Designing a small binder for a bacterial aminoglycoside N(6')-acetyltransferase

How can a small helical protein grip a surface where oily side chains, hydrogen-bonding groups and charges of both signs lie side by side? This site on a bacterial aminoglycoside N(6')-acetyltransferase spreads that mixture over helices, strands and loops, and a binder must cover the nonpolar parts without stranding the polar ones. All structures and binding outcomes here are computed rather than measured.

The target sequence is: MNQTSYRFNFKPADKSQCELVHEWLKQDYISKWIHGQGLKNTLSGLEKFTQYHAPDKEHDRELTITQHWIGYDGDKPFVYLLTSNIFKNSGDEYTKYSETSGPFITLDIFICDQQYLGKGLATTIIKQFLLSHFSDISEVFIDPEQSNERAIHVYQKARFRLVGEFIAEWHSVPHYIMKLKMKDL

The starting binder, with 63 residues, is: MSEEIREELEKILYLVGNFSRKEIKEYFREHRKEAAEFLKENSADGSPNYRTVARLFEEVVGE

Backbone model:
């Protein structure tokens, strides 16, 4: 269900926000799910991405394009998102779950301000974000750890459906692969 | 490995979409030992970027 009283705005994150994101991701309810090498590389990527502008688009790009996003309620930043565009012919293992010929994205989302938790807002945030910036994409993937029952429930409410599983080598931890068809928003 | 090589491998990992497949594979051929070490150090990353870079390195190994 979409709450019409909230209208969020999402912008590419910028290098000056790296310390904010770091402090956000240290919070106990988040750090359980992103830590170690993944956290380090996420923060390093955010810092260095703003130092290196993406080259001009002139050819079909076949390699993963990862973007960092901050979502705002008015002027208040409260959510951090990661998207990765993955092209069908890339050989990426998620391509076997895709039903389209075009690119799809993966999504990670962290609601970083506790004021926004427990209000059923995650589905609204996801819908507004995807429709604002990815309306030309047909499929979205998210891959929570299987033990993250709260996130899985939220993603199911947002119309993600279970399509597969894998075990993450870095932790030997099982994950679900969940897919959203944009037409179901 | 030298700091220069490590920095370039980090750029490749963090900004993989800014490079062409050819550029990355040529760099891996030139610095194969360092790239193998770097990817092993980062095997817990799990990101789509890591998956892409690791796949490209495996292509070089398989040549």
């Amino acid at each position: 269900m979409n709450q019409t009283s909230y209208r969020f705005n999402f912008k590419p994150a910028d290098k000056s926000q790296c310390e904010l994101v770091h402090e956000w991701l240290k919070q106990d309810y988040i750090s359980k799910w992103i830590h170690g090498q993944g956290l380090k590389n996420t923060l390093s990527g955010l810092e260095k991405f703003t130092q290196y502008h993406a080259p001009d688009k002139e050819h079909d790009r076949e390699l993963t394009i990862t973007q960092h996003w901050i979502g705002y309620d008015g002027d208040k930043p409260f959510v951090y998102l990661l998207t990765s565009n993955i092209f069908k012919n890339s050989g990426d293992e998620y391509t076997k779950y895709s039903e389209t010929s075009g690119p799809f994205i993966t999504l990670d989302i962290f609601i970083c301000d506790q004021q926004y938790l427990g209000k059923g807002l995650a589905t609204t945030i996801i819908k507004q974000f995807l429709l604002s910036h990815f309306s030309d994409i047909s499929e979205v993937f998210i891959d929570p750890e299987q033990s993250n029952e709260r996130a899985i429930h939220v993603y199911q409410k947002a119309r993600f459906r279970l399509v597969g599983e894998f075990i993450a080598e870095w932790h030997s931890v099982p994950h679900y692969i969940m897919k959203l068809k944009m037409k179901d928003l | 490995m030298s700091e220069e090589i490590r920095e370039e491998l980090e750029k490749i990992l963090y900004l993989v979409g800014n490079f062409s497949r050819k550029e990355i594979k040529e760099y891996f051929r030139e610095h194969r030992k360092e790239a193998a070490e770097f990817l092993k150090e980062n095997s817990a990353d799990g990101s789509p970027n890591y998956r892409t870079v690791a796949r490209l390195f495996e292509e070089v190994v398989g040549e």

In the starting model, Y14 in the binder's first helix lies against target N41, S44 and G45. The loop that follows runs past target F49, Y52, L63 and T64. Binder N42 and D45 hydrogen-bond to target N41, while the fourth helix reaches from target L63 and T66 across to D92. Each mutant is compared with the running best, initially this design, and every substitution is in the binder.

Do N42H and R55A together favour or disfavour binding? They are predicted to do neither, and the running best stays. Binder N42, in the third helix, hydrogen-bonds to target Q37 and N41, which histidine only grazes. Binder R55, in the fourth helix, hydrogen-bonds to the backbone of target S90, lies against G91 and D92, and forms a salt bridge with D92. Alanine keeps no steady contact. These losses do not explain the unchanged outcome, though they suggest that neither side chain is indispensable in this design.

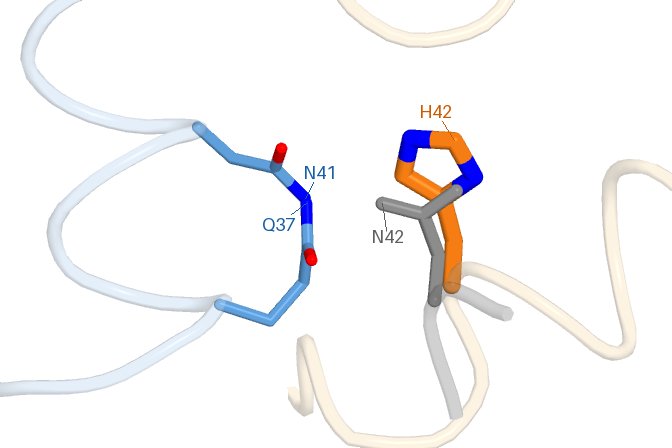
N42H beside target Q37 and N41, with the old side chain gray, the new one orange and target residues blue. These views use one predicted model apiece and draw its polar contacts as dashes; the text goes by what most predictions agree on, which may be fewer bonds.

Does N18Y tend to improve or spoil binding? The prediction is that it spoils it, so it is set aside. Binder N18, in the loop after the first helix, only brushes target Y52, H53, A54 and P55. The larger tyrosine settles against target Y52, H53, A54 and I65, and binder Y14 gains a hydrogen bond to target N41. The contacts do not account for the decline: touching more of the target is no guarantee of a better design.

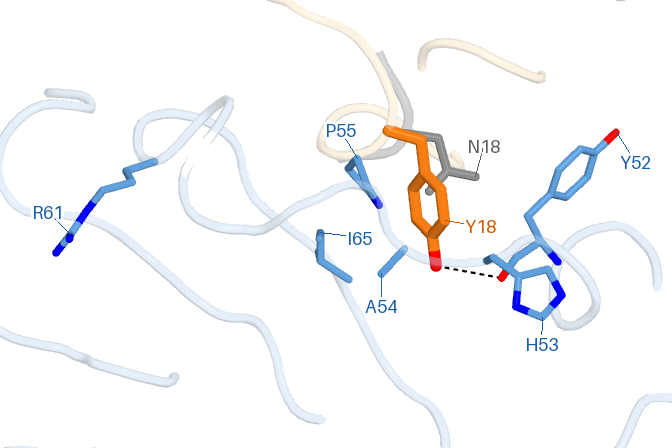
N18Y with target Y52, H53, A54, P55, R61 and I65.

In which direction does E58L push binding? Upward, by prediction, and this mutant becomes the running best. Position 58 is in the binder's fourth helix, and neither glutamate nor leucine makes steady contact with the target. Any benefit is therefore probably indirect. Leucine suits helices and removes a negative charge, so it may steady the binder's own fold.

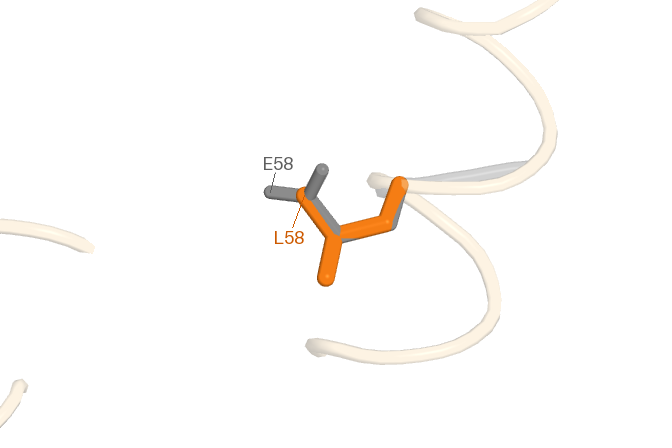
E58L, with no target residue close enough to be drawn.

If the binder carried G17H, would its binding get stronger? No, it is expected to weaken greatly, and glycine stays. The backbone of binder G17, in the loop after the first helix, hydrogen-bonds to the backbone of target T64. With histidine, the binder can no longer be placed reliably on the target. Glycine has no side chain and can adopt backbone angles that other residues resist, so this close approach probably needs its small size, its flexibility or both.

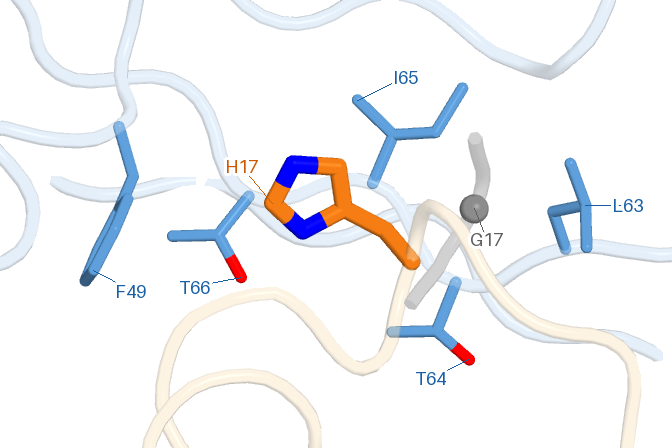
G17H with target F49, L63, T64, I65 and T66.

Does F19M favour or disfavour binding? In the model it disfavours it, and the mutant is dropped. At this binder loop position, phenylalanine and methionine alike only skim target L63. Nearby, binder R21 gains a backbone hydrogen bond with target D60. Neither observation explains the setback. Perhaps the rigid ring supports the loop better than a flexible chain does.

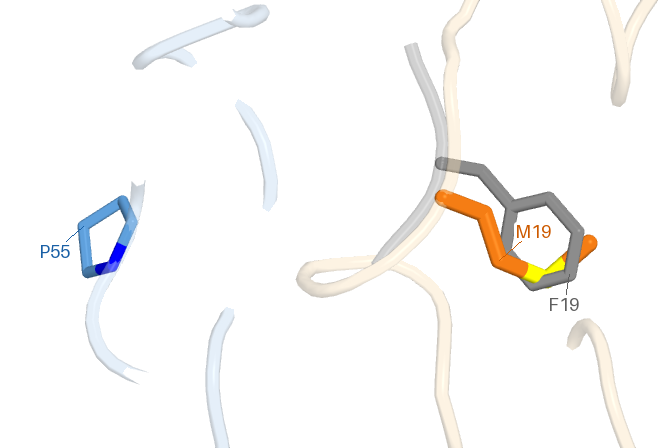
F19M with target P55.

Is N18D likely to improve or spoil binding? It is predicted to spoil it badly, so asparagine remains. In the running best, binder N18 rests against target Y52, whereas aspartate makes only glancing contact with Y52 and H59. The side chains are nearly the same size, but aspartate is charged and cannot donate a hydrogen bond. A plausible reading is that this patch offers too little in return for drawing a carboxylate out of water.

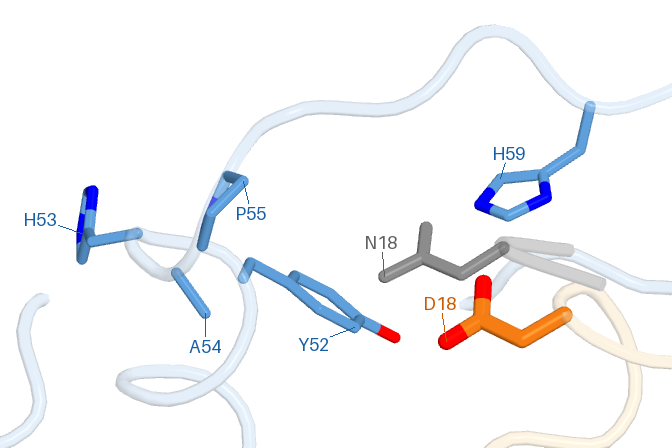
N18D with target Y52, H53, A54, P55 and H59.

Which way does N49D move binding? Sharply downward, according to the calculation, and it is not kept. Binder N49, in the fourth helix, hydrogen-bonds to target T66, and aspartate does too. Elsewhere, binder K11 and Y14 leave target F49, binder Y14 and L15 meet target K48, and binder R55 loses a hydrogen bond to the backbone of target G91. Since the bond to T66 survives, the likelier problem is placing a charge where a neutral amide serves.

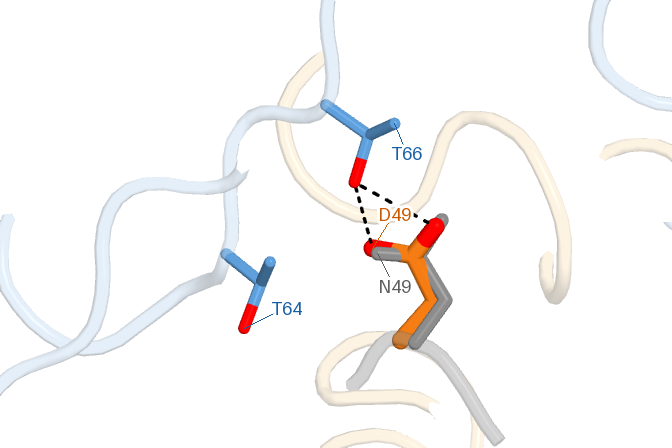
N49D with target T64 and T66.

Would K11L make binding stronger? Yes, it is predicted to, and the mutant becomes the running best, retaining E58L. Binder K11, in the first helix, lies against target F49, while leucine lies against target K48 and Y52. Binder Y14 and L15 also shift from target F49 to K48, and binder R55 loses its hydrogen bond to the backbone of target G91. Leucine probably suits the tyrosine ring and the hydrocarbon stem of target K48, and it removes a positive charge from that lysine's neighbourhood.

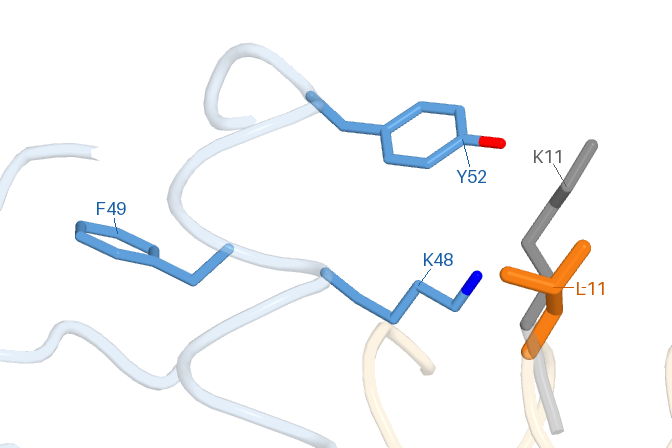
K11L with target K48, F49 and Y52.

Do L13F and L15R together favour or disfavour binding? The pair is computed to disfavour it strongly and is discarded. Binder L13, in the first helix, scarcely reaches target N41, while L15, in the following loop, nestles against target K48 and Y52. The mutant has no dependable bound arrangement. Arginine would bring a positive charge near target K48, and phenylalanine might crowd the binder's own fold, but the blame cannot be assigned to either.

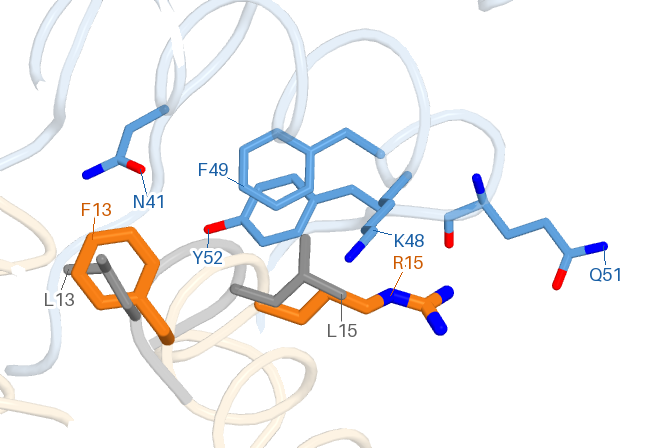
L13F and L15R with target N41, K48, F49, Q51 and Y52.

Does L13I alone tend to improve or spoil binding? It is expected to spoil it severely, and leucine stays. The loss of binder L13's faint contact with target N41 hardly explains why the mutant finds no convincing position on the target. Isoleucine has the same atoms as leucine but branches closer to the backbone. Shape thus seems to matter here, perhaps for the internal packing that presents the neighbouring Y14 and the loop.

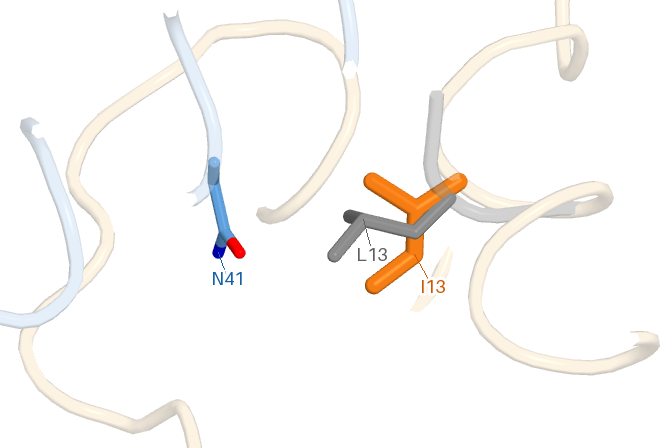
L13I laid onto the earlier design's pose, with target N41.

In which direction do N18Y and R32P together push binding? The predicted direction is upward, and both join E58L and K11L in the running best. Binder N18, which by now hydrogen-bonds to the backbone of target H53, gives way to a tyrosine spread across target Y52, H53, A54, P55 and I65. Position 32, in the binder's third helix, has no steady target contact as arginine or proline. The broad ring contact looks useful, yet N18Y alone set the starting design back. The difference could come from P32, from the leucines added since, or from their combination, so neither substitution earns the credit alone.

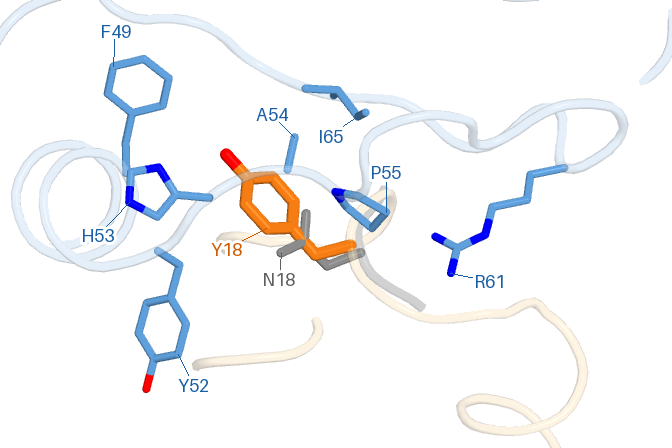
N18Y with target F49, Y52, H53, A54, P55, R61 and I65.

If the binder carried S20Q and R21E, would it bind more strongly? No, the model has it weakening, and neither is carried forward. Binder loop residue S20 grazes target R61 and L63, and glutamine similarly grazes H59 and L63. Binder R21, in the second helix, hydrogen-bonds to the backbone of target R61, whereas glutamate sits near the negative charge of target D60. Binder D45 gains contact with target N41, but binder R55 loses its packing against target G91 and D92 and its salt bridge. Charge repulsion is a reasonable suspect, although the substitutions are not tested separately.

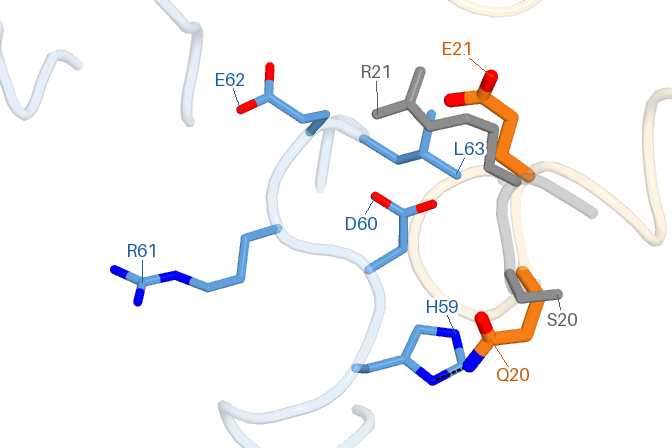
S20Q and R21E with target H59, D60, R61, E62 and L63.

Does L13V favour or disfavour binding? It is predicted to disfavour it heavily and is rejected. Binder L13 still only brushes target N41, yet with valine the complex has no well-defined arrangement. Smaller, equal-sized and larger replacements have now all fared poorly, the last alongside L15R. The binder's fold may depend on leucine's particular shape here.

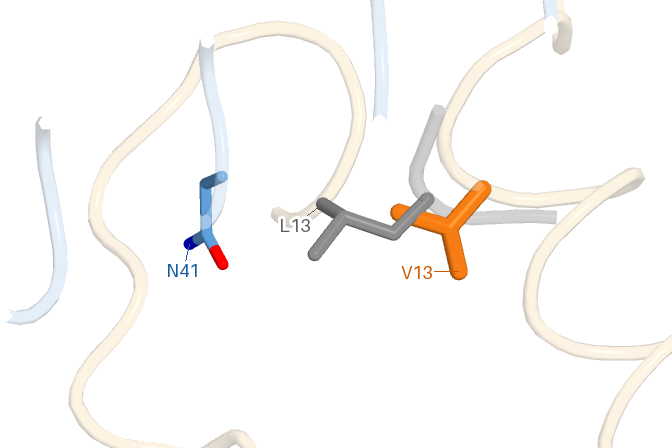
L13V with target N41.

Would I24R tend to improve or spoil binding? The calculation says it would spoil it greatly, so isoleucine stays. Binder I24, in the second helix, makes only marginal contact with target L63, and the arginine mutant cannot be positioned with any assurance. A long, charged side chain may disrupt nonpolar packing within the binder or sit poorly near target L63 and R61.

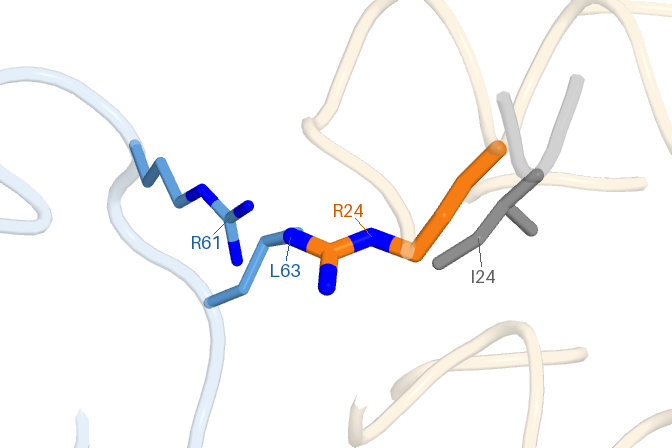
I24R laid onto the earlier design's pose, with target R61 and L63.

Where does S43I take binding? Steeply downward, by prediction, and the running best stands. Binder S43, in the loop between the third and fourth helices, hardly meets target W170. Isoleucine does lie against that tryptophan, but binder Y18 loses contact with target P55. These changes do not readily explain so large a decline. A bulky, branched residue may distort a loop that accommodates serine.

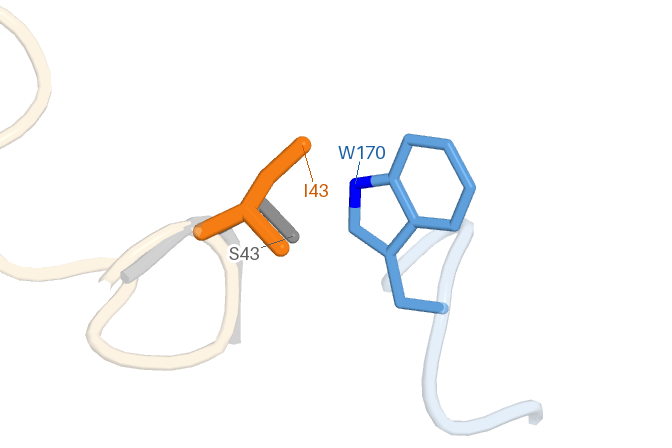
S43I with target W170.

The best design overall carries K11L, N18Y, R32P and E58L. It is predicted to bind far better than the starting design, and its modelled interface is a confident one.

Its sequence is: MSEEIREELELILYLVGYFSRKEIKEYFREHPKEAAEFLKENSADGSPNYRTVARLFLEVVGE

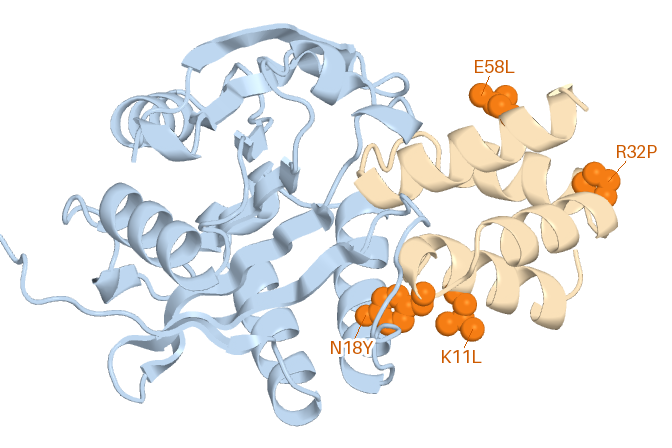
The whole final complex, with the target pale blue, the binder pale orange and side chains that differ from the start as orange spheres.

What does this target want from a binder? The predictions favour nonpolar cover for target K48 and Y52, supplied by binder L11 and L15, with Y14 lying along the target helix from N41 to K48. They favour glycine at binder position 17, whose backbone pairs with target T64, and a neutral amide at 49 facing target T66. Tyrosine at 18 covers target Y52 through P55 and I65, but is favoured only in the company of the other retained substitutions.

Binder P48 against target S84, I86 and T106, and binder T52 and L56 against target L63, extend the modelled interface, though none is varied here. Binder N42 and D45 supply hydrogen bonds to target N41, and R51 and R55 supply positive charge to target D92, although N42 and R55 can be replaced together with little predicted effect.

The predictions also favour keeping binder L13, F19, I24 and S43, little as they touch the target. They argue against aspartate at 18 or 49, histidine at 17, arginine at 24 and isoleucine at 43, and less conclusively against arginine at 15 or glutamate at 21. Here the side chains that appear to shape the binder deserve as much care as those that meet the target.